The target is a transcriptional regulator from Methanimicrococcus, possibly a single domain of it: MEELAGFVNGSVNRRKVLEILESKGATEPKRVAKIARLIPSATNKILQELEENGLVQKTADGKVELSADGKIIIDYTRAL

The starting binder is a nanobody (VHH) of 112 residues: EVQLVESGGGLVQAGGSLRLSCVASGIDVSDAAVAWYRQPPGNERDWVATIGDNLIFYADSVKGRFTVSRDNAKNTLYLQMNSLEPEDTATYYCWDFDHKIWGQGTLVTVSS

Backbone model:
């Protein structure tokens, strides 16, 4: 728990990507990059890190969304 | 429509155990982030426990006594309550992070 919160709050861009997914739901990686104002390669790396930590997941149609753990963590980090 | 229905509450003596159920419809429990809250008589709702995919955590007051779990086949979440104390007396609710909905609650009364 605390390690995941630090992982999220330690990066403005990780937090920004999570907040976009919280607001938009399942979203294409290219659209995430556009909303976050990040280049696609940086966005894909962030999404990969988030997926590896269990905070995002891929949908069958190639979009990305928050996992159940992602929803919990973004809410928890907002309360800190 | 999304609904959460709590059940399993009742009267139990201190030191006893009780398992609460939260049956979901309109959402898939396997993907859900859900919390348990309780509202003691005349008080505000207090957080009890939260369960996601791998994240599970508890309020300090219930650690070691309460356990959350899920049964995906029954689309149900459970709150196992052991070593119950009179201060655990409350109406217990489950809450879904996505839809921000509450169940109707189930009353647990712990007598001394």
């Amino acid at each position: 728990m605390e390690e995941l919160a630090g992982f999220v709050n330690g990066s403005v861009n990780r937090r920004k990507v999570l907040e976009i997914l919280e607001s938009k739901g399942a979203t294409e990686p290219k659209r995430v990059a556009k909303i976050a104002r990040l280049i696609p390669s940086a966005t894909n790396k962030i999404l990969q890190e988030l997926e590896e930590n269990g905070l995002v997941q891929k949908t069958a149609d190639g979009k990305v969304e928050l996992s159940a753990d992602g929803k919990i963590i973004i809410d928890y980090t907002r309360a800190l | 429509e999304v609904q959460l229905v709590e059940s399993g509450g009742g009267l139990v003596q201190a030191g006893g155990s009780l398992r609460l159920s939260c049956v979901a419809s309109g959402i898939d429990v396997s993907d859900a982030a859900v919390a348990w809250y309780r509202q003691p008589p005349g008080n505000e709702r207090d957080w009890v426990a939260t369960i996601g995919d791998n994240l599970i955590f508890y309020a300090d007051s219930v650690k070691g006594r309460f356990t959350v779990s899920r049964d995906n086949a029954k689309n149900t979440l459970y709150l196992q309550m052991n070593s119950l104390e009179p201060e655990d007396t409350a109406t217990y609710y489950c809450w879904d992070f996505d839809h921000k909905i509450w169940g109707q609650g189930t009353l647990v009364t712990v007598s001394s």

The site centres on a helical stretch of the target, where nonpolar Ala68 and Ile72 lie among charged Asp69, Lys71 and Asp75, with Met1 and Leu4 nearby. All three of the nanobody's binding loops, CDR1 to CDR3, reach this surface. Residues are numbered sequentially along each chain, not by an antibody scheme.

Every structure and every change in binding here is computed, and none has been checked by measurement. Each round makes one or more swaps in the reference, the best design so far, and is judged against it.

How would D53P change the binder's engagement with the target?

It is predicted to weaken engagement greatly, so the starting design remains the reference. The binder's Asp53, in CDR2, hydrogen-bonds to the backbone of target Ala68 and uses its own backbone to bond with target Asp69. With proline there, no reliable binding pose emerges. Proline lacks a backbone NH and restricts the shape of a loop, either of which could undo these bonds.

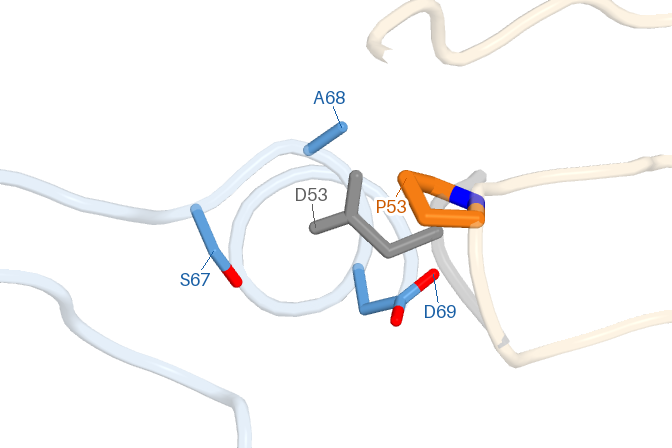
D53P is shown beside target Ser67, Ala68 and Asp69, with the old side chain in gray, the new one in orange and target residues in blue. The close-ups each come from a single predicted structure, whose polar contacts are dashed; a bond that most other predictions lack is treated as absent in the text.

Is the variant with D31M, A33L and D53H predicted to strengthen or weaken binding?

It is predicted to weaken binding severely and is dropped. In the reference's CDR1, Asp31 only grazes the target, while Ala33 rests against target Ala68 and Ile72. The variant cannot be placed with confidence. Leucine may crowd the helix, or histidine may disturb the bonds made by binder Asp53, but the three effects cannot be separated.

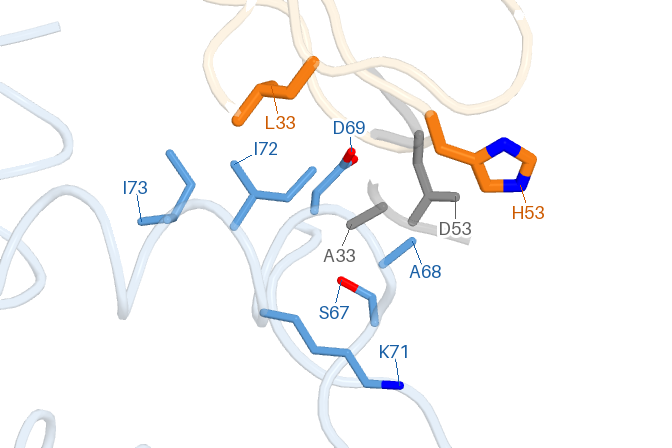
D53H and A33L are shown with target Ala68, Asp69, Lys71 and Ile72 among their neighbours.

What happens to predicted affinity with L55I?

Predicted affinity rises, and this variant becomes the reference. Leu55 in CDR2 lies against target Leu4, Asp69, Ile72 and Ile73, with a backbone hydrogen bond to Asp69. Isoleucine keeps all of this and also reaches target Met1, while the binder's Phe57 gains contact with target Tyr76. Moving the side chain's branch closer to the backbone seems to fit this largely hydrophobic patch better.

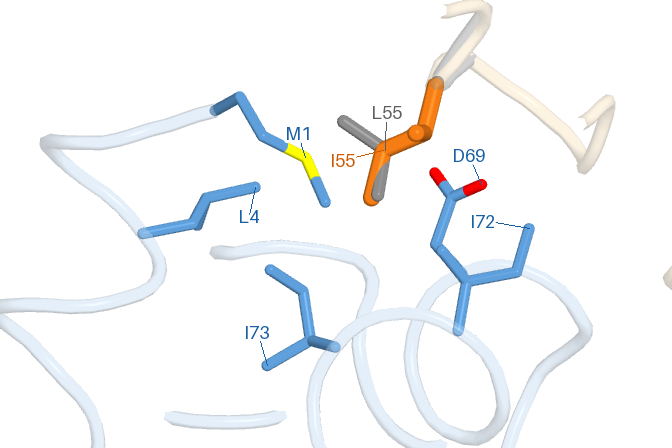
L55I is shown with target Met1, Leu4, Asp69, Ile72 and Ile73.

Would you expect G52L, N54L and F57W together to help the binder engage the target?

No, they are expected to hinder it badly, and none is kept. In the reference's CDR2, Gly52 skims the target helix, Asn54 makes a backbone bond to target Asp69, and Phe57 meets target Met1, Ile72 and Tyr76. The variant has no dependable pose. Added bulk so near the helix is a plausible cause, though no single swap can be blamed.

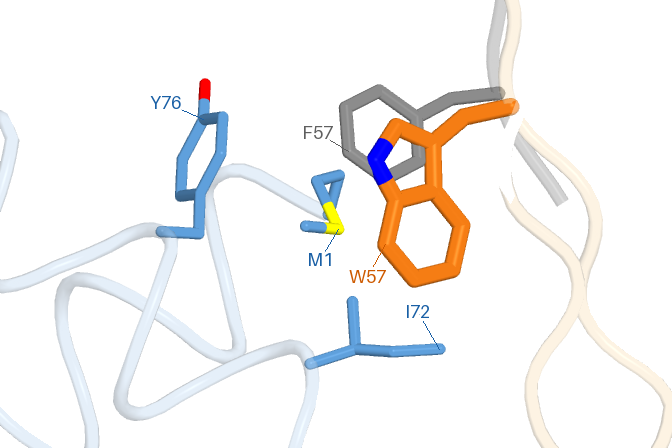
F57W is shown on the earlier design's pose, with target Met1, Ile72 and Tyr76.

True or false: would D53N, N54K and F57M cost the binder some of its binding?

False; it gains predicted binding, and all three CDR2 swaps enter the reference. Asp53 had placed a negative charge near target Asp69. Neutral Asn53 keeps the existing hydrogen bonds, adds one to the backbone of Asp69 and settles against target Ala68. Lys54 preserves the backbone bond of Asn54. Met57 holds target Met1 and Tyr76 but gives up Ile72, and binder Ile55 loses target Ile73. Relief of charge repulsion is an attractive explanation, although this round does not isolate it.

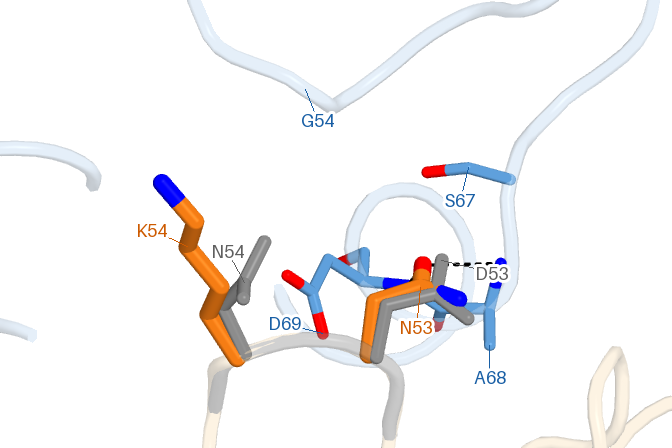
D53N and N54K are shown with target Gly54, Ser67, Ala68 and Asp69.

How would G52D alter engagement with the target?

Modelled engagement weakens sharply, and the glycine stays. The binder's Gly52 sits just within reach of target Ala68, Asp69 and Ile72, and with aspartate there the complex has no convincing arrangement. This CDR2 position probably has little room for a side chain, which would also fit the earlier variant containing G52L. An acid near Asp69 may add repulsion.

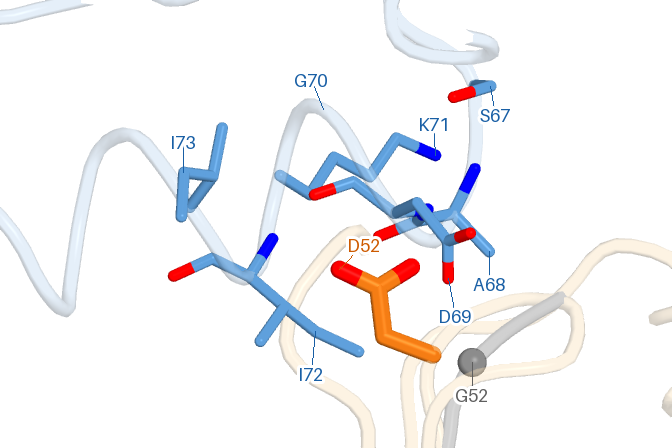
G52D is shown on the earlier design's pose, beside target residues Ser67 through Ile73.

Is the T50E variant predicted to bind more strongly or more weakly?

It is predicted to bind more weakly and is set aside. Thr50 in CDR2 leans on target Ile72. Glutamate still touches that residue, but binder Ile55 loses its contact with target Leu4. The new carboxylate gains no polar partner on the target, and a charge beside a hydrophobic side chain is likely to be costly.

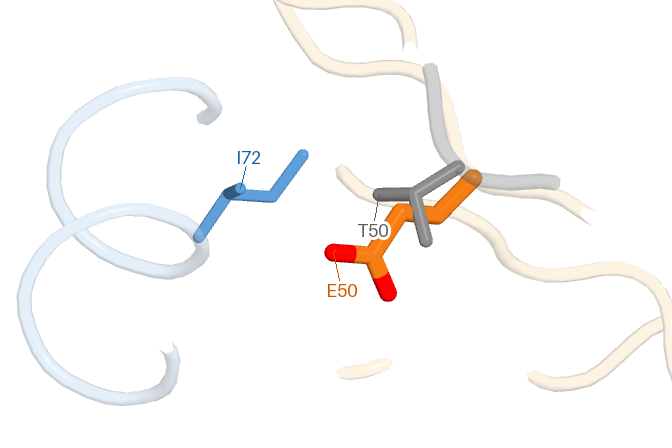
T50E is shown next to target Ile72.

How does predicted affinity respond to D31N?

Predicted affinity holds about steady, so the reference keeps Asp31. This CDR1 aspartate only brushes target Ala68. Asparagine hydrogen-bonds to target Gln57 and the backbones of Leu66 and Ala68, touches Ser67, and bonds through its own backbone to Lys71. Meanwhile binder Ile55 loses target Leu4. The contacts do not readily explain the tie, though exposed hydrogen bonds often do little more than replace bonds to water.

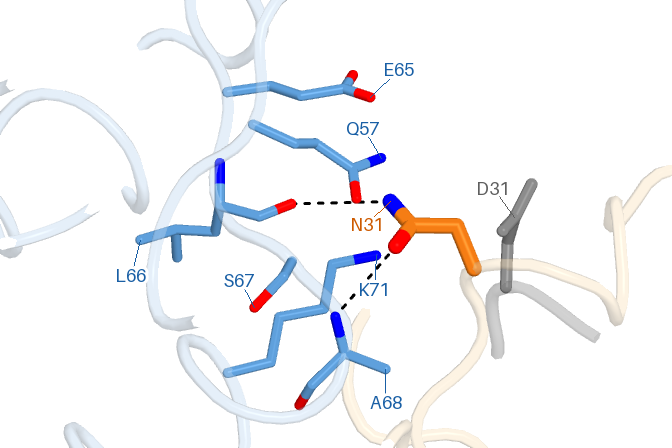
D31N is shown with target Gln57, Glu65, Leu66, Ser67, Ala68 and Lys71.

Would you expect A33I to help this binder engage the target?

No, it is predicted to be a major hindrance, and it is discarded. The methyl group of Ala33 in CDR1 fits against target Ala68 and Ile72, whereas the isoleucine variant finds no trustworthy pose. Isoleucine branches right beside the backbone, and that shape may be hard to accommodate against the helix.

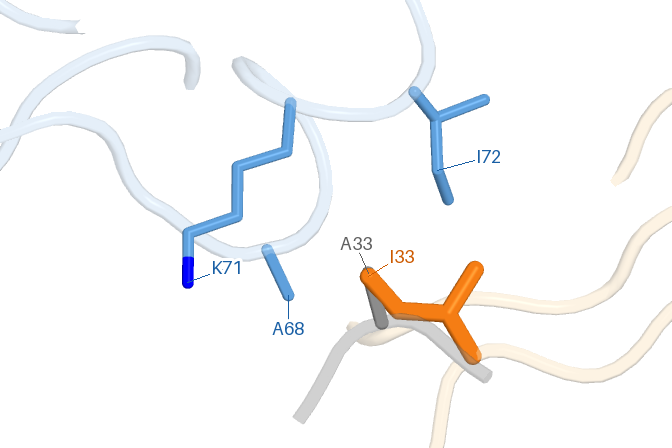
A33I is shown with target Ala68, Lys71 and Ile72.

True or false: would A33F cost the binder some of its binding?

True, predicted binding is lost, and the reference is unchanged. Where the binder's Ala33 touches target Ala68 and Ile72, phenylalanine meets Asp69, Ile72 and Ile73, and the nanobody sits in a different pose. The ring finds hydrophobic surface, but apparently at the price of a less favourable overall arrangement.

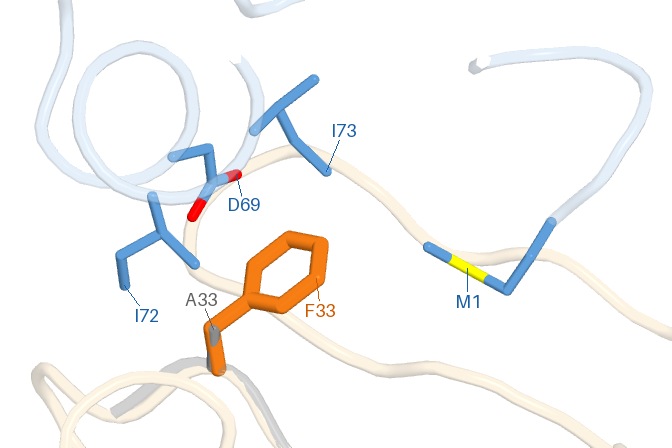
A33F is shown with target Met1, Asp69, Ile72 and Ile73, with the old binder laid onto the new pose.

How would A33Y change the binder's engagement?

It strengthens predicted engagement, and Tyr33 joins the reference. The tyrosine lies along target Lys71, Ile72 and Asp75 and hydrogen-bonds to Asp75. The binder's Phe97, in CDR3, loses its contacts with Ile72 and Asp75. Binder Asp31 gains hydrogen bonds to target Gln57 and the Ala68 backbone, although it also approaches the like charge of Glu65.

Size alone therefore cannot explain the earlier results at position 33. Tyrosine differs from phenylalanine only by a hydroxyl, which suggests that the bond to Asp75 holds the ring in a useful position.

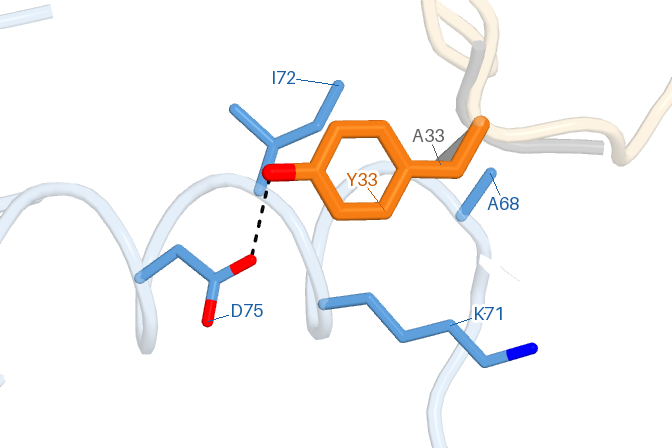
A33Y is shown with target Ala68, Lys71, Ile72 and Asp75.

Is the A32R variant predicted to strengthen or weaken binding?

It is predicted to weaken binding greatly and is not adopted. Both alanine and arginine make only glancing contact with target Ala68 from this CDR1 position. The losses appear in CDR2, where Asn53 no longer hydrogen-bonds to target Ser67 or the Ala68 backbone and no longer rests on Ala68. The harm thus looks indirect, perhaps passed from one loop to its neighbour.

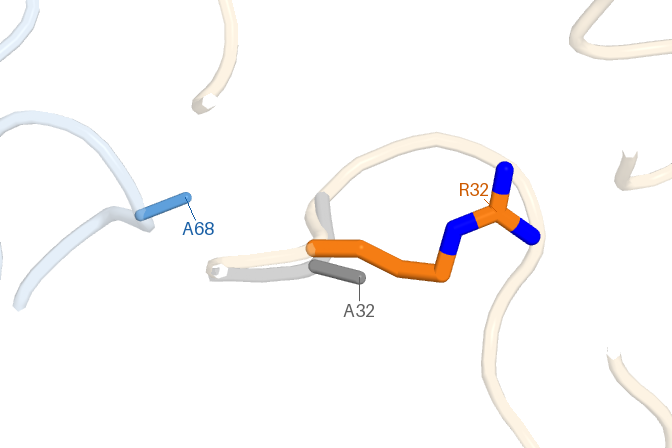
A32R is shown near target Ala68.

What happens to predicted affinity when A32R, V34M and F97Q come together?

Predicted affinity stays about level, and the reference stands. Arg32 still only grazes target Ala68, Met34 in CDR1 has no lasting target contact, and Gln97 in CDR3 just reaches target Asp75. Binder Tyr33 gains contact with Ala68, while binder Asp31 loses both its hydrogen bonds and its closeness to target Glu65. Arginine is tolerated in this company, with Asn53 keeping its bonds, but the contacts do not reveal why.

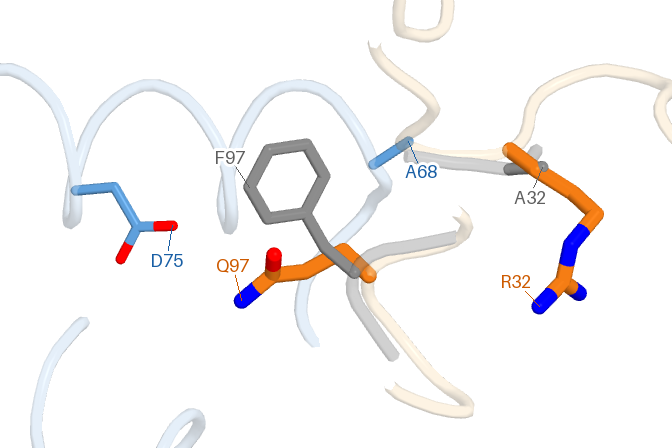
A32R and F97Q are shown with target Ala68 and Asp75.

Would you expect V34M alone to help?

No, modelled engagement seems unaffected, and Val34 is retained. Neither valine nor methionine makes steady contact with the target from this CDR1 position. Although it neighbours the binder's Tyr33, its side chain probably points away from the interface.

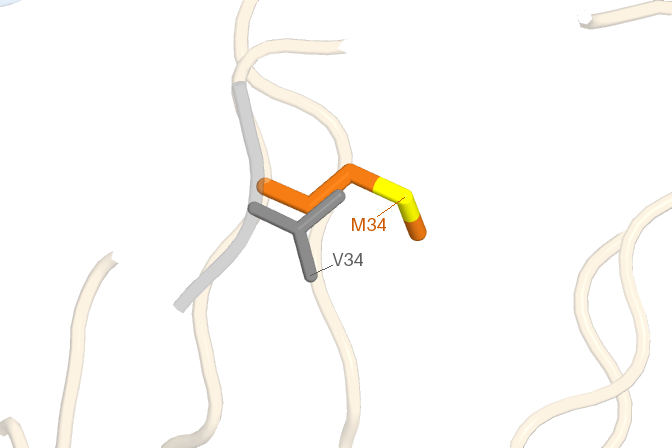
V34M is shown with no target residue close enough to be drawn.

True or false: would T50N, I55Y and D98Q cost the binder some of its binding?

True, much of the predicted binding is lost, and all three are rejected. In the reference, Thr50 touches target Ile72, Ile55 covers the patch around target Met1, Leu4 and Ile72, and Asp98 in CDR3 forms a salt bridge with target Lys71. The variant's placement is too uncertain to read contacts from. Glutamine cannot form that salt bridge and tyrosine may overfill the patch, but each swap's share is unknown.

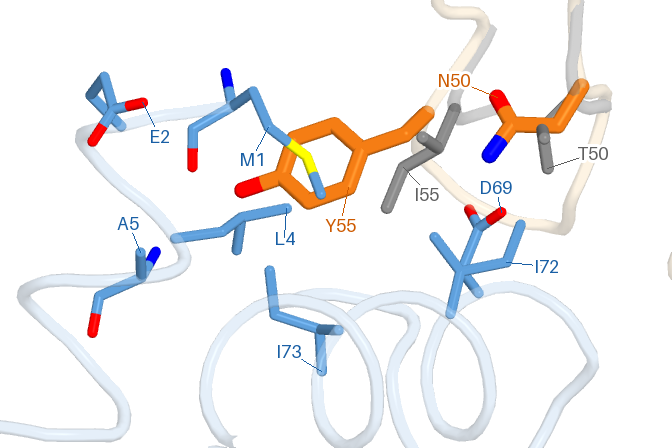
I55Y and T50N are shown on the earlier design's pose, with target residues including Met1, Leu4, Asp69 and Ile72.

How would Y33E affect engagement with the target?

Predicted engagement falls steeply, so Tyr33 stays. The swap removes the CDR1 ring that spans target Lys71, Ile72 and Asp75, and no credible pose remains. Glutamate would also put a negative charge where the hydroxyl had bonded to Asp75, probably turning an attraction into a repulsion.

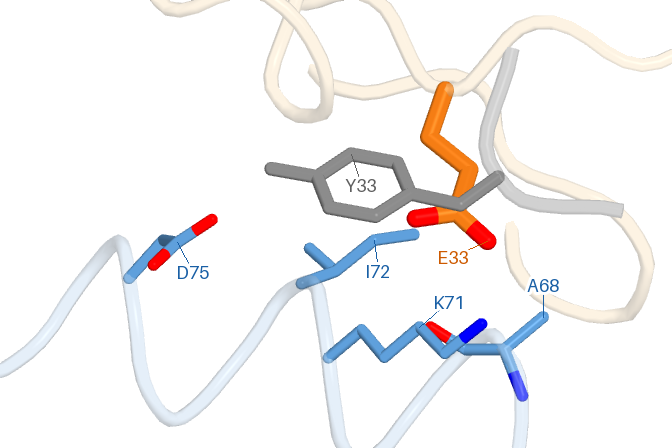
Y33E is shown with target Ala68, Lys71, Ile72 and Asp75.

Is the variant with Y33F, T50S and N53D predicted to strengthen or weaken binding?

It is predicted to weaken binding severely, and the reference holds. Phenylalanine lacks the hydroxyl that bonds to target Asp75, serine removes a methyl group from the residue touching target Ile72, and aspartate restores a negative charge beside target Asp69. The variant cannot be positioned reliably. Each small change could contribute, and their effects are not separated here.

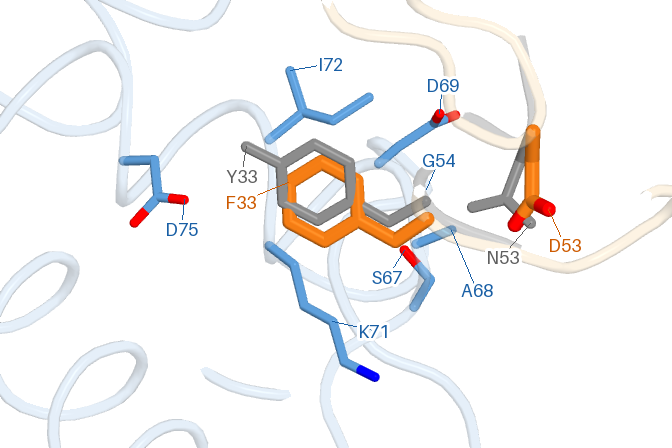
N53D and Y33F are shown with target residues including Ser67, Ala68, Asp69, Ile72 and Asp75.

Which design comes out best overall?

It is the one carrying A33Y, D53N, N54K, L55I and F57M. It is predicted to bind far better than the start, and its interface is modelled with confidence.

Its sequence is: EVQLVESGGGLVQAGGSLRLSCVASGIDVSDAYVAWYRQPPGNERDWVATIGNKIIMYADSVKGRFTVSRDNAKNTLYLQMNSLEPEDTATYYCWDFDHKIWGQGTLVTVSS

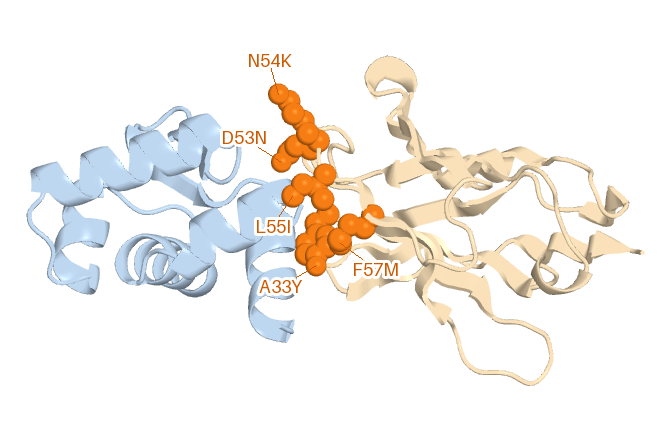
The whole final complex is shown with the target in pale blue, the binder in pale orange and the side chains that differ from the start as orange spheres.

What does this target want from a binder?

The predictions favour a binder that covers target Ile72 and pairs with the polar groups around it. At binder position 33 they favour tyrosine, with its ring on the helix and a hydrogen bond to target Asp75. In CDR2 they favour glycine at 52 and backbone bonds from positions 53 to 55 to target Asp69. Thr50 supplies a small uncharged contact with Ile72, and Ile55 extends hydrophobic coverage to target Met1 and Leu4. Neutral Asn53, Lys54 and hydrophobic Met57 are supported as a set. Binder Asp98 provides a salt bridge to target Lys71, though its value is never tested alone.

The predictions argue against acidic side chains at binder positions 33, 50 and 52, and probably at 53. They also disfavour proline at 53, isoleucine or phenylalanine at 33, and arginine at 32 on its own. Extra hydrogen bonds from Asn31, or methionine at 34, bring no clear predicted gain.